Single changes in a nanobody against the putative ribosomal protein YlxQ

The target is the putative ribosomal protein YlxQ from Clostridiaceae.

Target sequence: MVDKFLQFMGLIKRAGKLLEGYNKCEEAIRRNRVHFVIMSQDVSKNTWEKFLNYNDKYKVPVVKTIYTGEEIGNAIGSSEIKVVGVTDKNMGKALMNLLKKNEKL

Starting nanobody, numbered sequentially along the chain: QLQLVESGGGLVQAGGSLRLSCTASGSMSLSGWFRQGPGKEREFVAVIDASDGSTYYVDSVKGRFTISRDNAKNTLYLQMNSLKSEDTAVYYCAATSADSPSNRNYWGKGTRVTVSS

The two are predicted to dock like this:
């Protein structure tokens, strides 16, 4: 069974509302263009801590998920990606709700 | 491979109603509607989760649009009431397959909705 959180992330990319990678997300957060940041399970400690500071400073929801960077990349038809951002408020809300519903077992 | 065909678009007066349909060649898991208005970027409209019927809408359509499914017919619907000129767009159906292990998503060619004043 394929994960609905990962499926919706692919739809967000096809709608042109997904930022892929650390640099694009960091730049967009500073410009208040990001509504939800997703990080892989295997994101580095440095990257995680930096985005926690952005969460505190910019009030952007930041979540470290159970998915590896390989799983996230595969879901959106890309290589390994450890940080993604959602630039549409309503798609970000929908994605957060799917995360809340998504239990691994 | 999942194929999606939209229908039900057309010309309608402001305040009117229209129902869009999207027929899939197989079972859908997560499915929804997106739209692209003249000179605008494609935007999210609504999505429905087949497993529990949960729905999510863009704020501008809440209370006016209803997304629903007929699983026996592999068909997704969008009931659009109290239509406004800003609802003018090409409406696209999007879905993921329930029958495939792939995370691929599929899109229809779109159906045009024009709301006249």
């Amino acid at each position: 069974m394929v994960d609905k959180f990962l499926q919706f992330m692919g739809l967000i990319k096809r709608a042109g509302k997904l930022l892929e990678g650390y640099n694009k997300c960091e730049e967009a957060i500073r410009r208040n263009r990001v509504h939800f940041v997703i990080m892989s399970q295997d994101v580095s400690k440095n990257t995680w801590e930096k985005f926690l500071n952005y969460n505190d400073k910019y009030k952007v929801p930041v979540v470290k998920t159970i998915y590896t960077g390989e799983e996230i990349g595969n879901a959106i038809g890309s290589s390994e990606i450890k940080v993604v951002g959602v630039t549409d408020k309503n798609m970000g809300k929908a994605l957060m709700n799917l995360l809340k519903k998504n239990e691994k077992l | 491979q999942l194929q999606l065909v939209e229908s039900g678009g057309g010309l309608v007066q402001a305040g009117g109603s229209l129902r869009l349909s999207c027929t899939a060649s197989g079972s859908m898991s997560l499915s929804g509607w997106f739209r692209q208005g003249p000179g605008k970027e494609r935007e999210f409209v609504a999505v429905i989760d087949a497993s529990d019927g949960s729905t999510y809408y863009v704020d501008s359509v809440k209370g006016r649009f209803t997304i629903s499914r007929d699983n026996a017919k592999n068909t997704l619907y969008l009931q659009m009431n109290s239509l406004k000129s800003e609802d003018t767009a090409v409406y696209y159906c999007a879905a993921t397959s329930a029958d495939s292990p792939s995370n691929r998503n599929y899109w229809g060619k779109g159906t045009r909705v024009t709301v006249s004043s």

None of these binders has been made or tested, so every structure and every effect on binding is a prediction.

The first mutant is S54R, in the binder's CDR2, where the serine only grazes target K101. The change is predicted to destabilize the complex. The mutant has no reliable pose, though a positive arginine may sit poorly beside a target lysine. The starting design stays.

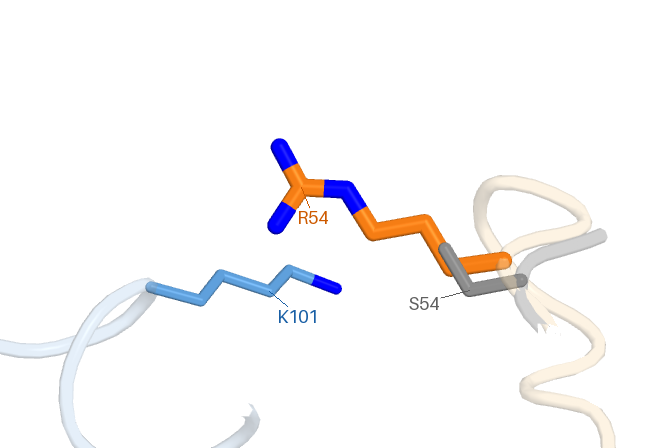
S54R near target K101, with the old side chain in gray, the new one in orange and the target in blue. Throughout, dashed lines are the polar contacts of just the one model drawn; the text follows the consensus of the predictions, so the two can differ.

D52M replaces a CDR2 aspartate that forms a salt bridge with target K101. The model suggests that this leaves affinity lower than before, so D52 stays. The new pose is uncertain, but neutral methionine cannot keep the charge pair, which is a likely cost.

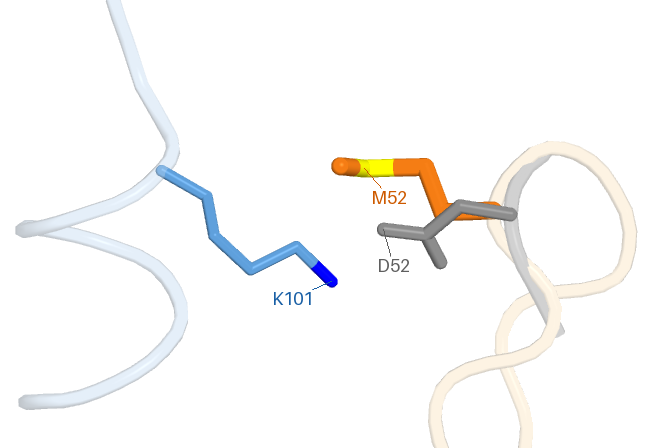
D52M laid onto the earlier design's pose, with target K101.

S100D changes a CDR3 serine that brushes V2, in a loop at the target's N-terminus. The predicted effect is strongly unfavorable, and the serine is kept. No dependable pose emerges, and the faint original contact does not explain so large a loss.

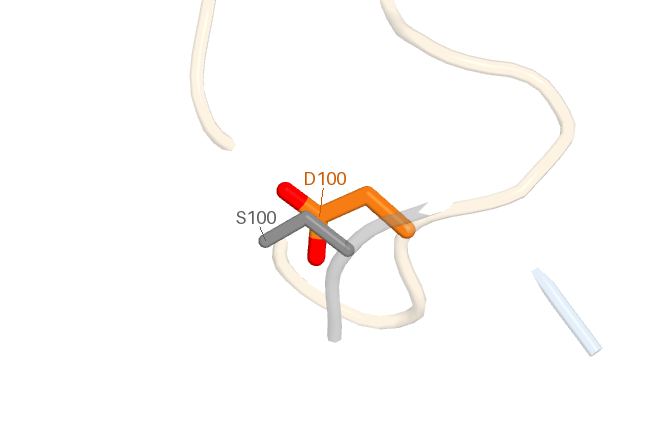
S100D, with no target residue close enough to be drawn.

L30N changes the CDR1 leucine that rests against F8 on a target helix. Scored against the target, this mutant shows a large loss in predicted affinity and is dropped. Its placement is unresolved, but a polar amide is probably a poor substitute for leucine against an aromatic ring.

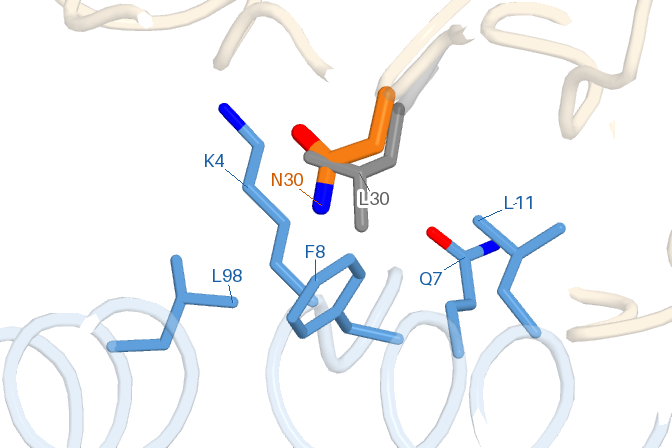
L30N with target K4, Q7, F8, L11 and L98.

N103Y replaces a CDR3 asparagine that lies against target A75. Relative to the best design so far, it makes the modelled interaction stronger, and it is carried forward. The tyrosine keeps A75 and also reaches target V2, L6 and Q7, so the larger ring probably covers surface that asparagine leaves open. Elsewhere, binder Y56 picks up target L98, and binder D59 gains a backbone hydrogen bond with target N90.

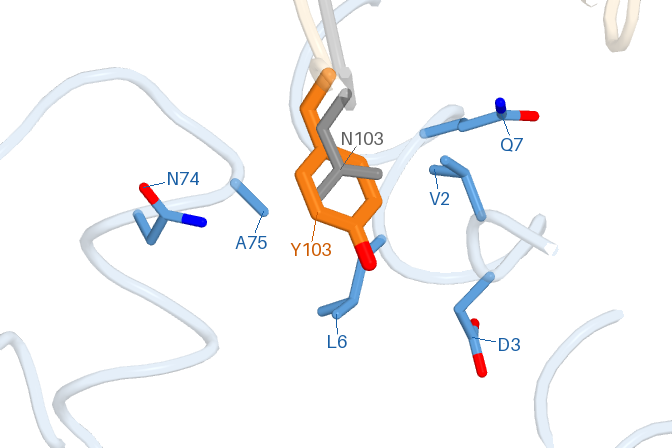
N103Y with target V2, D3, L6, Q7, N74 and A75.

T55A trims a threonine at the end of CDR2 that has no lasting contact with the target. The change is predicted to stabilize the complex, and it joins N103Y in the best design so far. Alanine makes no lasting contact either, so the contacts do not explain the gain. An indirect effect on the neighbouring binder Y56 is one possibility.

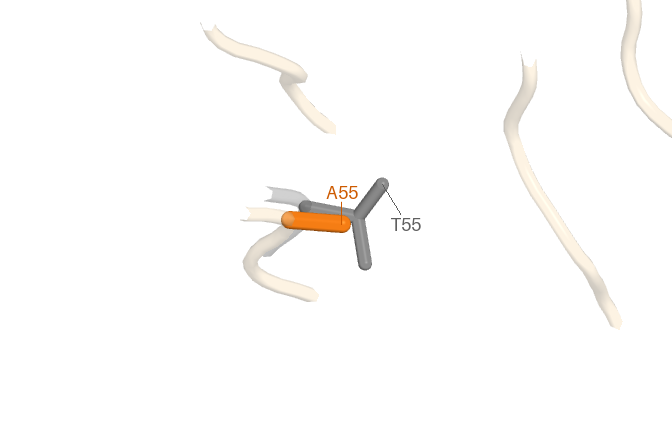
T55A, with no target residue close enough to be drawn.

Y103T exchanges the tyrosine that spans target V2, L6, Q7 and A75 for a small polar residue. The model puts affinity lower than before, so tyrosine stays. Threonine still touches V2 and A75 and adds a hydrogen bond to the A75 backbone, but it gives up L6 and Q7. Taken with the original asparagine, this suggests that broad coverage matters more here than an added hydrogen bond.

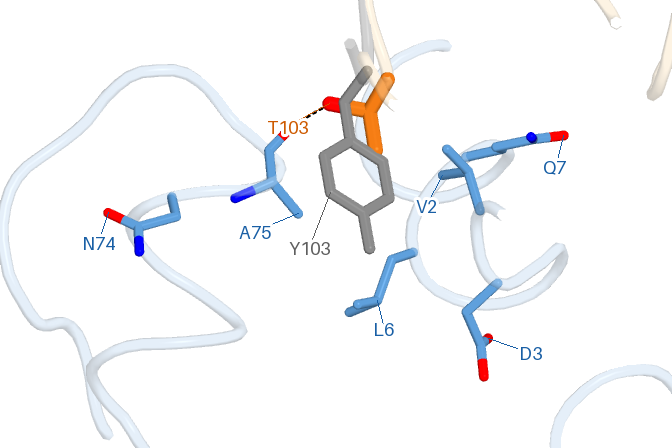
Y103T with target V2, D3, L6, Q7, N74 and A75.

L30F enlarges the CDR1 leucine, which in the best design so far lies against target K4, Q7 and F8. The computed effect is strongly unfavorable, and leucine is retained. The mutant cannot be placed with confidence. Since phenylalanine is also hydrophobic, the likely trouble is a ring too bulky or rigid for the space.

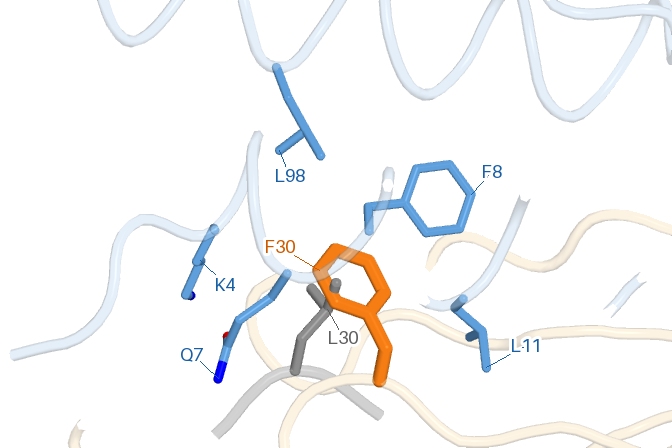
L30F with target K4, Q7, F8, L11 and L98.

L30I swaps the same leucine, touching target K4, Q7 and F8, for its isomer. This mutant shows a loss in predicted affinity and is set aside. Isoleucine keeps only Q7, and binder Y56 loses target L98. Branching closer to the backbone apparently costs the reach to K4 and F8, although the penalty is milder than with asparagine or phenylalanine.

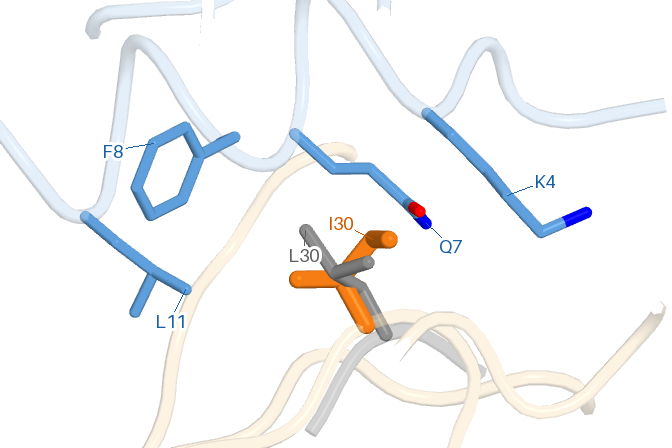
L30I with target K4, Q7, F8 and L11.

S51D changes a CDR2 serine that lightly touches target K4. Relative to the best design so far, it makes the predicted interaction stronger, and it is kept along with N103Y and T55A. The aspartate forms a salt bridge with K4, and a backbone hydrogen bond appears between binder L30 and target Q7. Binder D49 already pairs with K4, so the added carboxylate probably extends an acidic patch that suits this lysine.

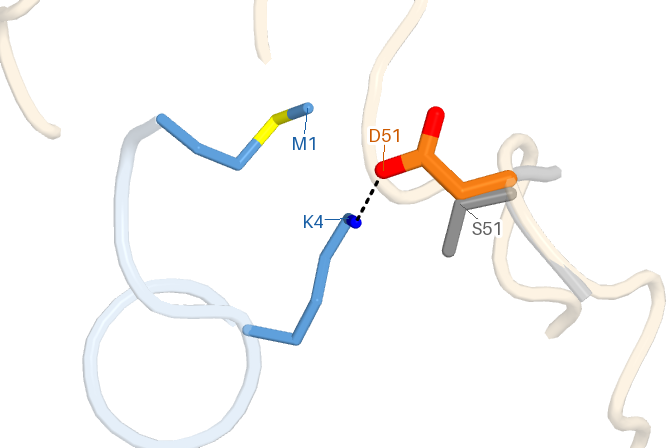
S51D with target M1 and K4.

N105H replaces a CDR3 asparagine that hydrogen bonds to the backbone of target G10 and to target R14, while leaning on target L11. The change is predicted to destabilize the complex greatly and is not kept. Histidine touches G10 and L11 and bonds to the backbone of target Q7, but the original hydrogen bonds are gone. Binder L30 also loses its bond to Q7, and binder F34 and F44 lose target M91 and A94, respectively. The ring may be nudging the whole binder out of position.

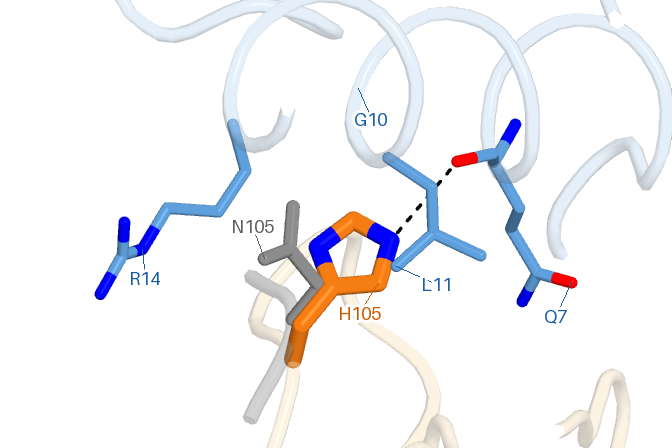
N105H with target Q7, G10, L11 and R14.

N105F puts a nonpolar ring in place of that asparagine, again at target G10, L11 and R14. The model suggests that affinity ends up far lower than before, so asparagine stays. Phenylalanine lies against target Q7, G10 and L11, without the hydrogen bonds. Binder F34 gains target L11 and binder P101 gains target V2, while binder L30 loses target K4 and its bond to Q7, and binder F44 loses target A94. The new packing seems unable to repay what is lost.

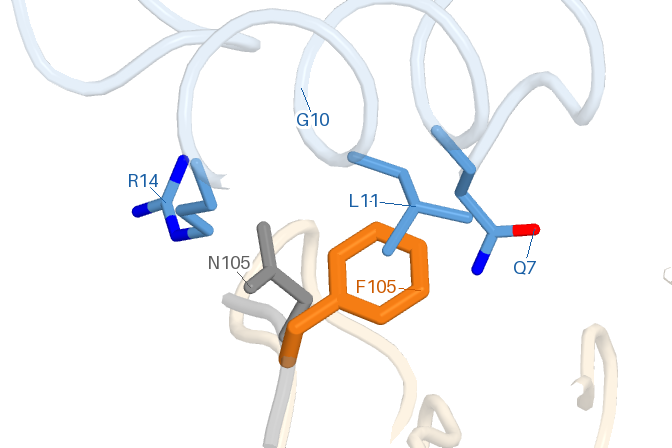
N105F with target Q7, G10, L11 and R14.

N105D turns the same amide, hydrogen bonded to target G10 and R14, into a carboxylate of nearly identical shape. The prediction is strongly unfavorable, and the change is dropped. Aspartate contacts target L11 and R14 and forms a salt bridge with R14, yet the G10 bond disappears, as does the bond from binder L30 to target Q7. Asparagine can donate a hydrogen bond to a backbone carbonyl, and charged aspartate cannot. Histidine, phenylalanine and aspartate all lose the G10 bond, making it a plausible common cause.

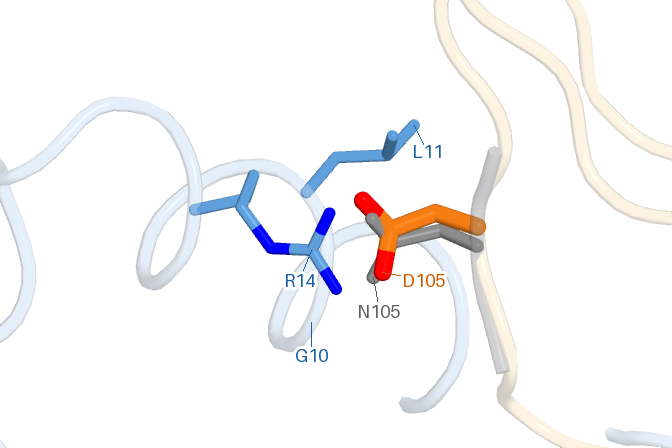
N105D with target G10, L11 and R14.

D51V replaces the CDR2 aspartate that pairs with target K4. Scored against the target, the mutant shows a large loss in computed affinity, so D51 stays. Valine only skims K4, and binder L30 loses its backbone bond to target Q7. Both serine and valine rank below aspartate, which points to the charge as the useful feature.

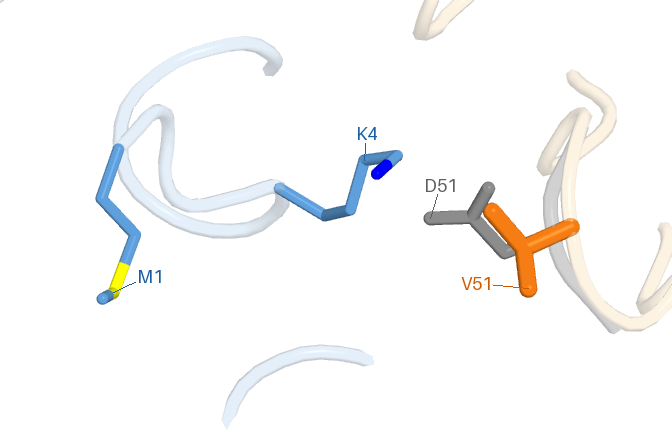
D51V with target M1 and K4.

L30R changes the leucine that sits against target K4, Q7 and F8 and now also has a backbone bond to Q7. Compared with the best design so far, the modelled interaction is much weaker, and leucine remains. There is no trustworthy pose to inspect, but a long positive side chain would probably suit neither the F8 ring nor the charge on K4.

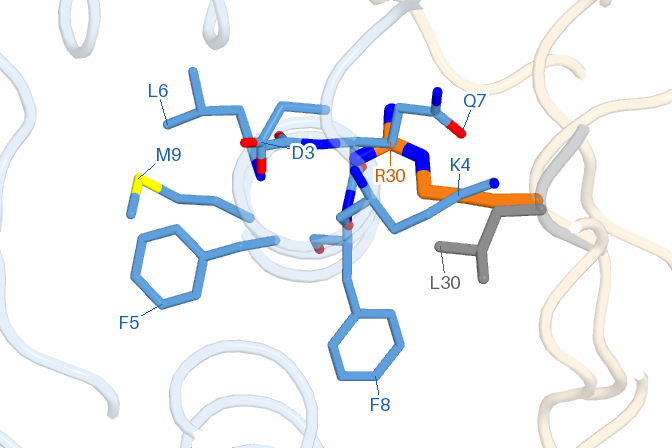
L30R laid onto the earlier design's pose, with target residues D3 through M9.

S29F replaces a CDR1 serine that hydrogen bonds to target Q7. The change is predicted to destabilize the complex severely, so serine is kept. Phenylalanine settles against target V2 and K4 instead, while binder L30 loses its bond to Q7 and binder Y103 loses V2. The ring seems to sacrifice polar contacts for surface that the tyrosine already partly covers.

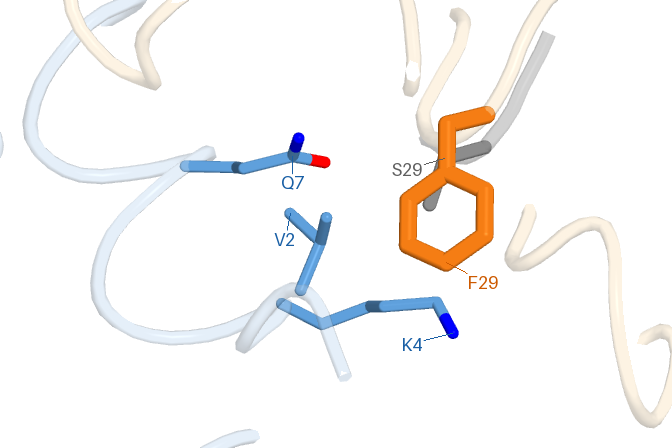
S29F with target V2, K4 and Q7.

D49G removes a CDR2 side chain that lies along target K4 and forms salt bridges with both K4 and target K101. The model leaves affinity lower than before, and the change is not carried forward. Glycine makes only glancing contact with target K4 and L105. Binder E41 gains packing against target K17, but binder D52 loses its bridge to K101, and the backbone bonds of binder L30 and D59 with target Q7 and N90 go too. D49 probably helps position the loop as well as supplying charge.

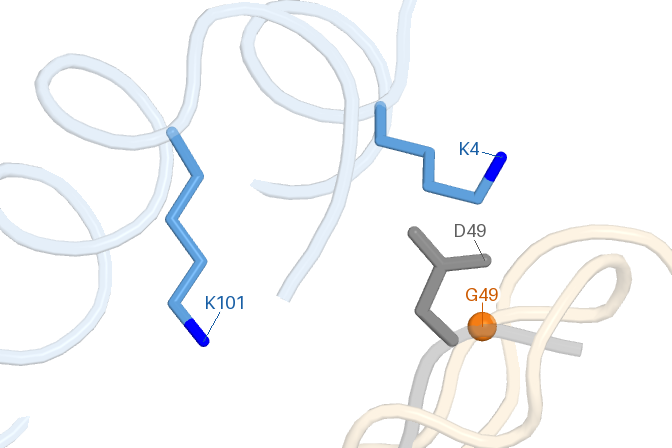
D49G with target K4 and K101.

The best design overall carries S51D, T55A and N103Y. It ranks far above the start in predicted binding, and its interface is modelled with confidence.

Final sequence: QLQLVESGGGLVQAGGSLRLSCTASGSMSLSGWFRQGPGKEREFVAVIDADDGSAYYVDSVKGRFTISRDNAKNTLYLQMNSLKSEDTAVYYCAATSADSPSYRNYWGKGTRVTVSS

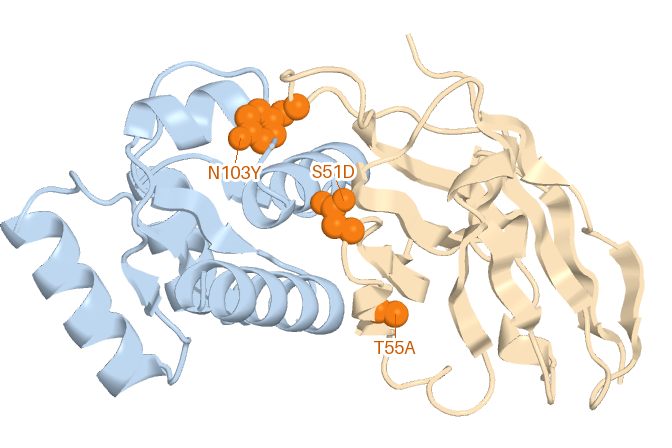
The whole final complex, with the target in pale blue, the binder in pale orange and the side chains of S51D, T55A and N103Y as orange spheres.

For this target, the predictions favor an acidic CDR2, with binder D49, D51 and D52 facing target K4 and K101. They favor leucine at binder position 30 against target F8, and a large aromatic side chain, here tyrosine, at 103 across target V2, L6, Q7 and A75. Small polar residues are preferred where hydrogen bonds meet the target helix, namely binder S29 at target Q7 and binder N105 at target G10 and R14. Alanine is preferred to threonine at binder position 55, for reasons the contacts do not show.

The modelled interface also uses binder F34, F44, V47, Y56 and W107 to cover a largely hydrophobic surface including target F8, L11, A15, M91, A94 and L98, while binder E41 and D59 pair with target K17 and K93. No mutant varies these positions, so their best side chains remain open.

The predictions argue against removing the CDR2 acids, placing arginine at binder position 54 or aspartate at 100, altering the shape or polarity of binder L30, and putting rings at binder positions 29 or 105. At 105, even a new salt bridge is not expected to make up for losing the asparagine.